# A nanobody against a Cytophagales STAS/SEC14 domain protein

The starting design is a 122-residue nanobody that sits on a mostly helical surface of a STAS/SEC14 domain-containing protein from Cytophagales. All structures and binding effects here are computed, not measured.

Target sequence: MLPALTTPYCEVYLHLGPAAALEMRWLSYVPSAEFRANVEQALALARRQPLLGWVADDRLLGAVRPRDLDWVLQTVLPAIEAAGVERFALLESQDAINRMTIAGMYEQALPARDFEVRQFMDNNVARAWATGHDQAL

Starting design: QVQLQESGGGLVQPGGSLRLSCAASGFTFSKDYMSWVRQAPGEGREWVSAISSDGLYIYYADSVKGRFTIARDNVKNTLYLLMDSLKSDDTAVYYCARLSRNERRDTYELIWGQGTQVTVSS

In silico complex, binder last:
């Protein structure tokens, strides 16, 4: 599997199964400008084809600034939904502050969104769900 | 100003139960993400459980899943941790923690309570 985008801060993958999913894997703490720039590039890739799933691999992501999380809530999540995403797979950050802030963002987002959020500990299980490739049989 | 006061700790036998409480004041409790963190002697802090302001997102550490239940009462401004099937490994000081948003600094700030001791010993 080849990444569709690689930066110092993240890798973006397109997964093909019964349906397509985009995975955004953060590699480290990221400054605000780079956070938004990388997310915008992932969204540009997302708009190029229909997606069933989005995989947010936040395990190595450090704390994100409140105004950047506001931007995610107000701009990014609607764009993900507009791309057709129905399955949002989250691998939670190992940073305790980031886990708490992301949970707060999802609390605000869920009433307005049509996609389902599920939490995972394993990338392979998350990717299988996000692509519609549930366990056979 | 901001105060978090834990209570309900104590000595309990293995297999026993405890209910921890955290009384909150000095902020809008109903809008904040709340958590329980524990620290055993000589060890780092471990996030035990967390709960969103409306209770829809709940986190448990693997070590406590199925045994601990987090809850909040936004009318009484109180956070709870119901601990069942306690083990000696659960012995720690348990802290209530609040994550607050600082608009001026564009940061999240973490506020801790004083902690309550839980000791599980036969």
């Amino acid at each position: 599997m080849l990444p569709a985008l690689t930066t110092p801060y993240c890798e973006v993958y397109l997964h093909l199964g019964p349906a397509a999913a985009l995975e955004m894997r953060w590699l480290s703490y990221v400054p605000s400008a780079e956070f938004r720039a990388n997310v915008e590039q992932a969204l540009a890739l997302a708009r190029r084809q229909p997606l069933l799933g989005w995989v947010a691999d936040d395990r190595l992501l450090g704390a994100v600034r409140p105004r950047d999380l506001d931007w995610v809530l107000q701009t990014v999540l609607p764009a993900i939904e507009a791309a057709g995403v129905e399955r949002f797979a989250l691998l939670e950050s190992q940073d305790a502050i980031n886990r708490m802030t992301i949970a707060g963002m999802y609390e605000q987002a869920l009433p307005a969104r049509d996609f389902e959020v599920r939490q995972f500990m394993d990338n392979n299980v998350a990717r299988a769900w996000a692509t519609g490739h549930d366990q056979a049989l | 100003q901001v105060q978090l006061q834990e209570s309900g700790g104590g000595l309990v036998q293995p297999g026993g139960s405890l209910r921890l409480s955290c009384a909150a004041s000095g902020f809008t409790f109903s809008k904040d993400y709340m958590s329980w963190v524990r620290q055993a002697p000589g060890e780092g802090r471990e996030w035990v459980s967390a709960i969103s302001s409306d209770g829809l997102y709940i986190y448990y550490a693997d070590s406590v899943k199925g045994r601990f239940t987090i809850a909040r009462d936004n009318v009484k401004n109180t956070l709870y941790l119901l601990m069942d099937s306690l083990k000696s490994d659960d012995t720690a000081v348990y802290y209530c923690a609040r994550l607050s948003r600082n608009e001026r600094r564009d940061t999240y700030e973490l506020i801790w309570g004083q902690g309550t001791q839980v000791t599980v010993s036969s």

Numbering runs sequentially along each chain, with no antibody scheme. The binder's CDR2 gathers around target E107. Binder Y33 in CDR1, W47 in the framework, and L99 and L110 in CDR3 surround target M100. CDR3 also reaches the target stretch from R65 to D70, where it forms salt bridges. Each trial modifies the best design so far, called the parent.

## The loops facing target E107 and R65 to L69

Trial 1 combines D54G in CDR2 with Y108L in CDR3, and the binder is predicted to hold the target less avidly. In the parent, D54 hydrogen-bonds through its backbone to target E107, while Y108 rests against target P66, L69 and T101. The variant cannot be placed reliably. Leucine may cover that patch less well than a flat ring, though this trial cannot separate the substitutions. The parent stays.

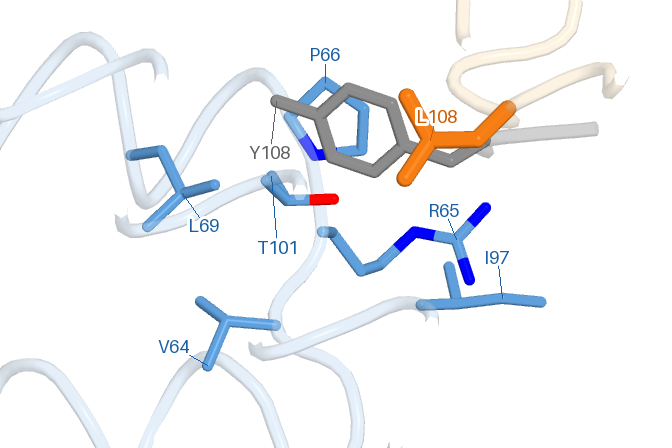
Y108L near target P66, L69 and T101, with the old side chain gray, the new one orange and target residues blue. Here and below, any dashes link polar atoms that lie close in one sampled model; some don't hold up in repeat predictions, and the text doesn't count them.

Trial 2 pairs D54L with D106E, and of parent and variant, the better predicted binder is the parent, which is kept. Its D106, in CDR3, forms a salt bridge with target R67 and a hydrogen bond to that residue's backbone. The variant has no dependable pose. Glutamate retains the charge but may be too long for this arrangement, and D54L could also contribute.

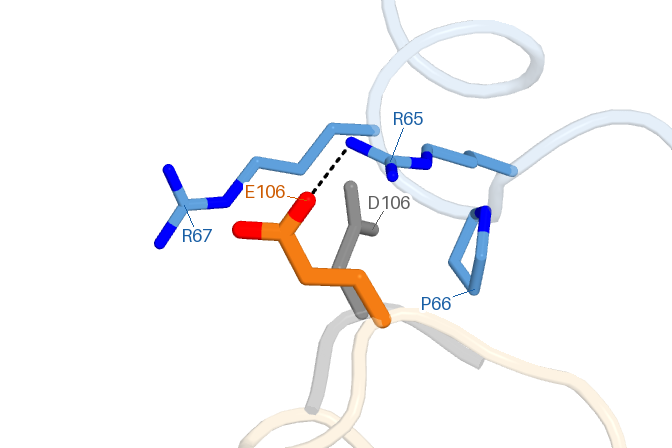
D106E beside target R65, P66 and R67.

## Around target M100 and D70

Trial 3 makes Y33G and S52T, with a favorable computed effect on binding. Binder position 33 gives up its packing against target M100 and A103, leaving glycine to graze M100. In CDR2, T52 keeps serine's contact with target E107 and adds target A103, plausibly through its extra methyl group. Binder A50 now meets target M100, and binder L110 meets target I97. Removing the ring may let the surfaces settle together, but neither substitution is tested alone. Both carry forward.

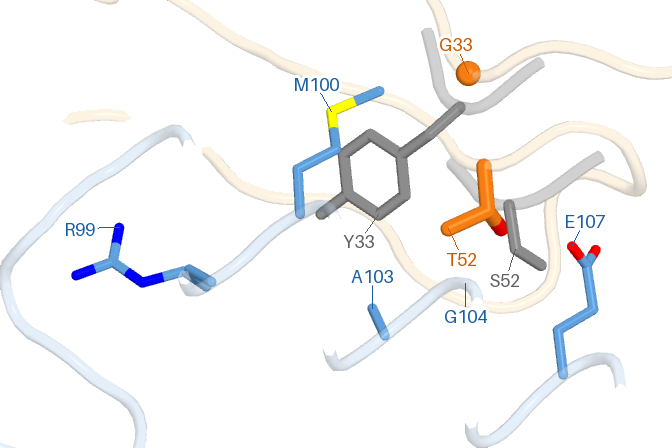
Y33G and S52T near target M100, A103 and E107.

In trial 4, R101Y makes the modelled interaction much weaker than the parent's and is dropped. Binder R101, in CDR3, lies against target P66 and forms a salt bridge with target D70. With tyrosine, no convincing complex emerges, probably because a neutral ring cannot replace the charge pairing.

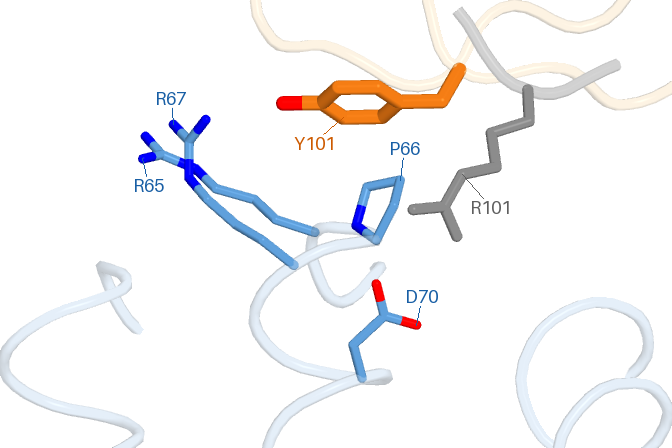
R101Y near target P66, R67 and D70.

Predictions for trial 5, G33V with Y59A, suggest far poorer binding, so the parent stands. Its G33 only brushes target M100, and Y59 in CDR2 leans on target R99. The variant's placement is uncertain. Branched valine may fit badly where glycine sits, alanine may remove useful packing, or both.

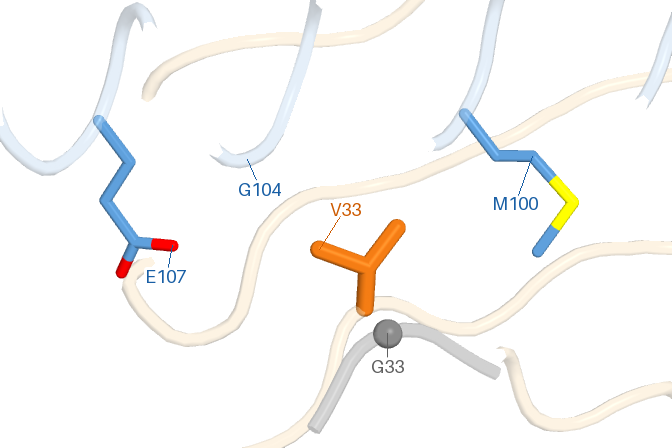
G33V near target M100, G104 and E107.

## The CDR2 turn and the CDR3 arginines

Trial 6 introduces G55A and R105Y, and the binder is expected to grip the target far more avidly. Binder position 55 goes from a glancing contact with target E107 to a backbone hydrogen bond. Binder position 105 only skims target R65, before and after. Elsewhere, binder Y59 gains a hydrogen bond to target E92 and packing against target E92 and A103. This suggests a shift in seating, but the local contacts do not explain so large a gain. Both substitutions join the parent.

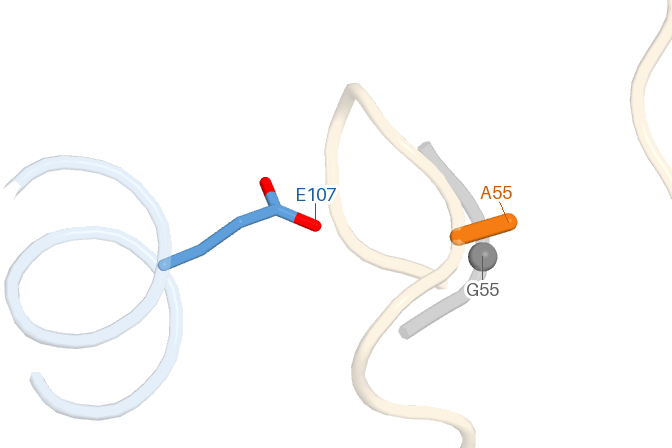
G55A beside target E107.

Trial 7 tests R101P, and the parent remains the better predicted binder by a wide margin. Proline cannot reproduce arginine's salt bridge to target D70 and may also distort CDR3; no reliable pose results. Together with R101Y, this points to a need for the long, positive side chain.

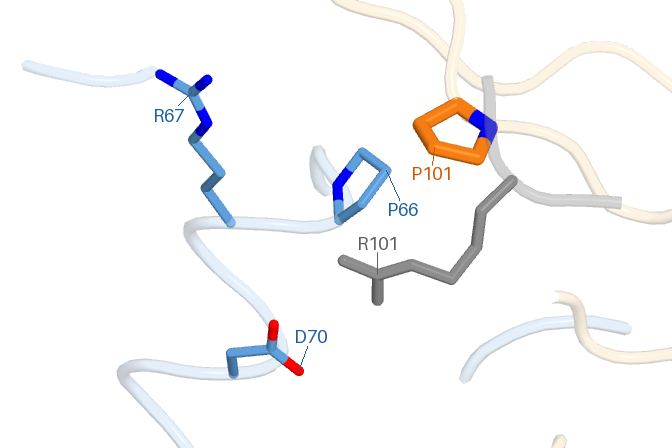
R101P near target P66, R67 and D70.

## Aromatic side chains in CDR2 and CDR3

Trial 8 is Y57F alone, and its predicted effect on binding is favorable. Either ring at this CDR2 position lies against target A103, Y106, E107 and Q119, while binder T52 and Y59 newly reach target M100. The tyrosine hydroxyl has no hydrogen-bond partner on the target, so removing it may ease burial of the ring. F57 carries forward.

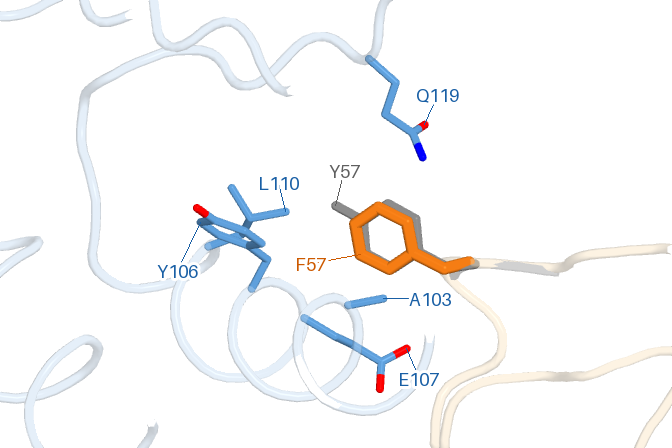
Y57F among target A103, Y106, E107 and Q119.

In trial 9, Y59H with L110Y weakens the computed interaction relative to the parent, and neither is kept. Binder H59 retains the hydrogen bond to target E92 and contact with target R99, but loses target M100 and A103. Binder Y110 meets target I97 as leucine does, and binder L99 gains that contact too. The smaller ring at 59 is a plausible cause, although extra bulk at 110 may matter.

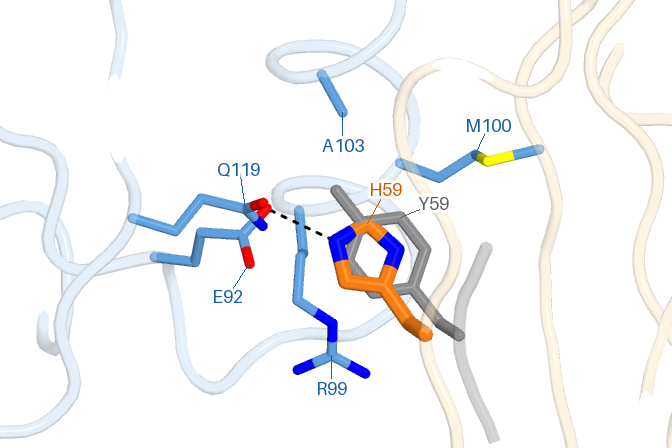
Y59H near target E92, R99, M100 and A103.

Modelling trial 10, D54G with Y108F, suggests essentially unchanged binding, and the parent stays. Binder G54 keeps the backbone hydrogen bond to target E107, shedding both aspartate's packing and its like-charge proximity. Binder F108 covers target P66, L69 and T101 just as tyrosine does. Trial 1 also contains D54G, so its predicted loss more likely comes from removing the ring at 108, though the parents differ.

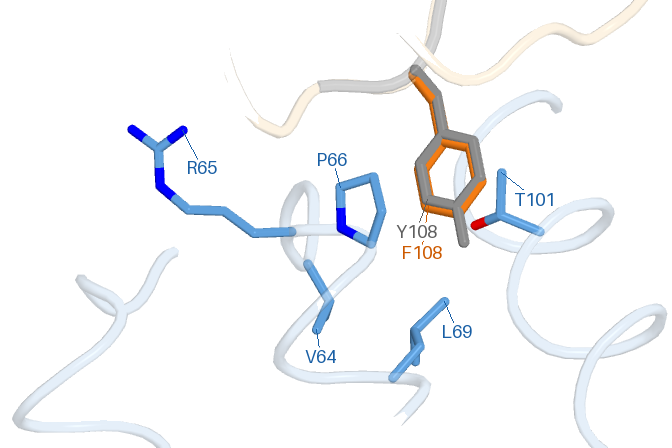
Y108F against target P66, L69 and T101.

## CDR3 along target R65 to L69

Trial 11 combines M34L in CDR1 with D106I, and the binder is predicted to bind far less avidly. The parent's M34 hardly reaches target M100, whereas its D106 hydrogen-bonds to target R65 and R67 and pairs with the latter's charge. The variant has no trustworthy pose. Loss of the carboxylate is the likelier cause, and both substitutions are dropped.

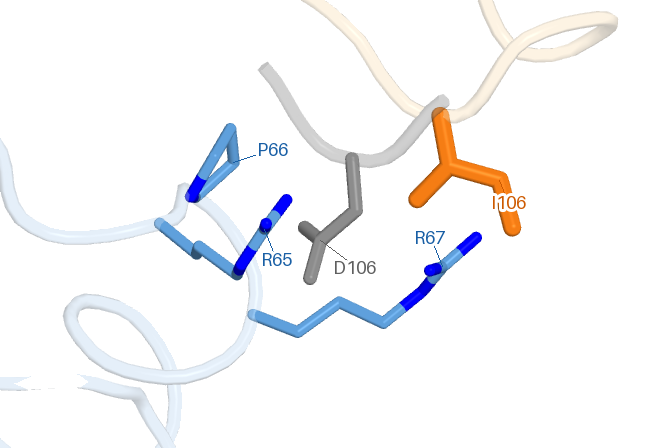
D106I, overlaid on the parent's pose, near target R65, P66 and R67.

Trial 12 makes T107S and Y108R; the parent is by far the better modelled binder and is retained. Its T107 sits at the fringe of target R65 and P66, while Y108 covers the largely nonpolar patch around target L69. The variant's pose is unresolved. Arginine would replace that ring with a positive charge near target R65, a likely mismatch, though T107S is not ruled out.

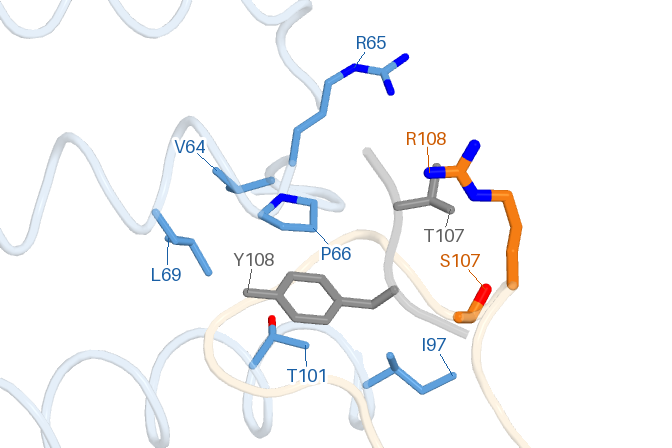
Y108R and T107S, overlaid on the parent's pose, near target R65, P66, L69 and T101.

## CDR2 on the target helix, and CDR3 at target R67

Trial 13 pairs A50L with F57G, and the computed effect is strongly unfavorable. In the parent, A50 touches target M100 and F57 spans target A103, Y106, E107 and Q119. No well-defined complex is predicted for the variant. Leucine may crowd the methionine, while glycine removes the ring entirely, and their shares are unknown. Neither is kept.

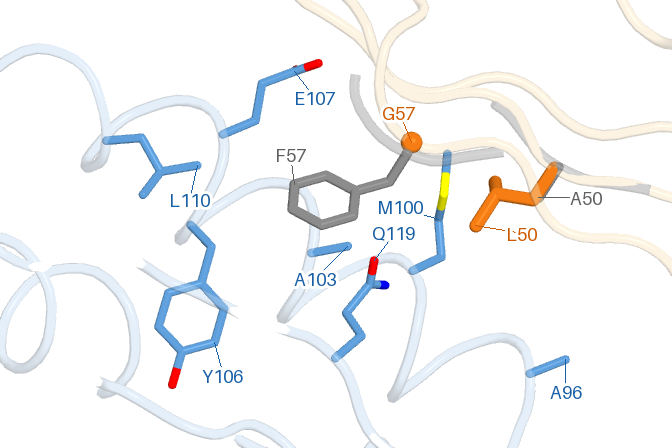
F57G and A50L, overlaid on the parent's pose, near target M100, A103, Y106 and Q119.

In trial 14, A55G makes the predicted interaction neither appreciably stronger nor weaker, so A55 stays. Glycine makes the same backbone hydrogen bond to target E107, and the methyl group appears dispensable in this parent. That points toward R105Y as the source of trial 6's gain, although it is never tested alone.

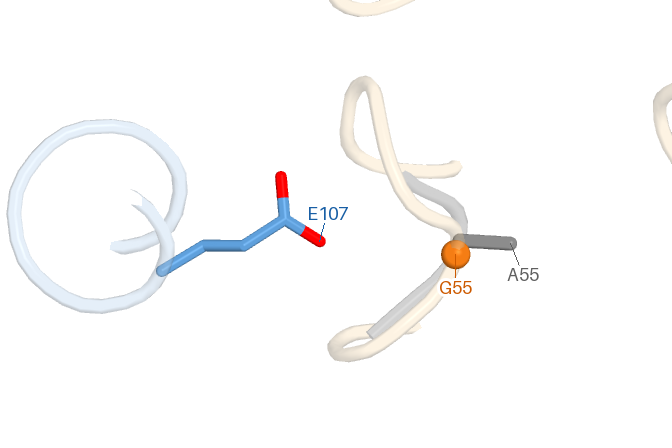
A55G beside target E107.

Predictions for trial 15, D106F, suggest much poorer binding, and the parent is kept. Binder F106 still touches target R67 but loses the salt bridge, the hydrogen bonds and the contact with target R65. Packing alone seems a poor replacement for aspartate's polar fit, consistent with the glutamate and isoleucine variants.

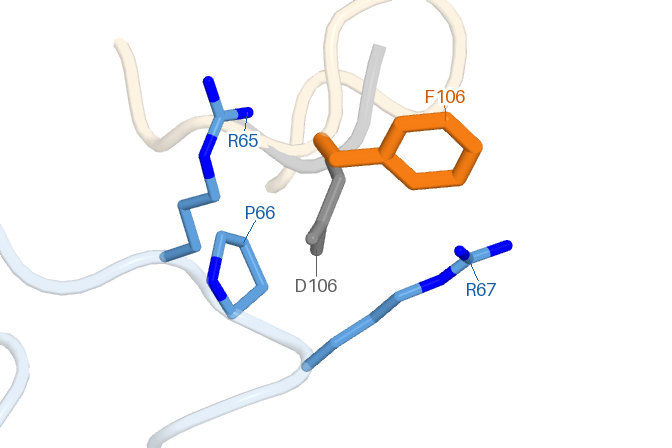
D106F near target R65, P66 and R67.

## The whole interface

The top-ranked design is the trial 8 variant, carrying Y33G, S52T, G55A, Y57F and R105Y. Its interface is modelled with confidence, and it is predicted to bind far better than the start.

Final design: QVQLQESGGGLVQPGGSLRLSCAASGFTFSKDGMSWVRQAPGEGREWVSAITSDALFIYYADSVKGRFTIARDNVKNTLYLLMDSLKSDDTAVYYCARLSRNERYDTYELIWGQGTQVTVSS

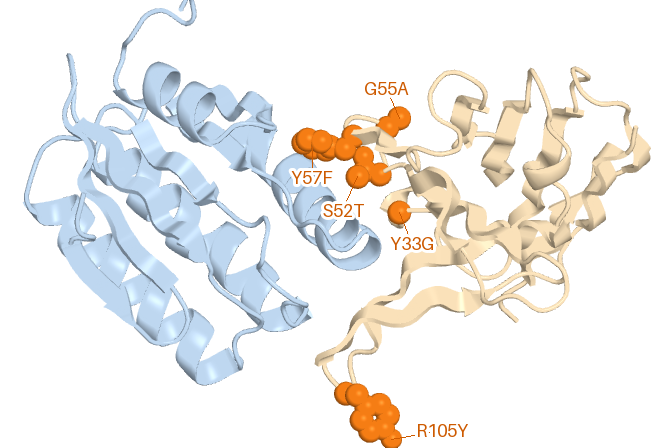
The final complex, with the target pale blue, the binder pale orange and side chains that differ from the start as orange spheres.

In CDR3, the predictions favor complementary charges: binder R101 against target D70, and binder D106 against target R67. They also favor an aromatic ring, tyrosine or phenylalanine, at binder 108 over target P66, L69 and T101.

Along the target helix bearing M100 and A103, they favor binder F57 and Y59, with the latter also reaching target E92. Compact residues at binder 33, 50 and 52, and tyrosine at 105, are supported only by paired substitutions. Target E107 is held largely by the CDR2 backbone, so binder 54 and 55 can tolerate glycine.

The predictions argue against removing either of those CDR3 charges and, less directly, against lengthening D106, losing the rings at binder 57, 59 or 108, or adding bulk beside target M100.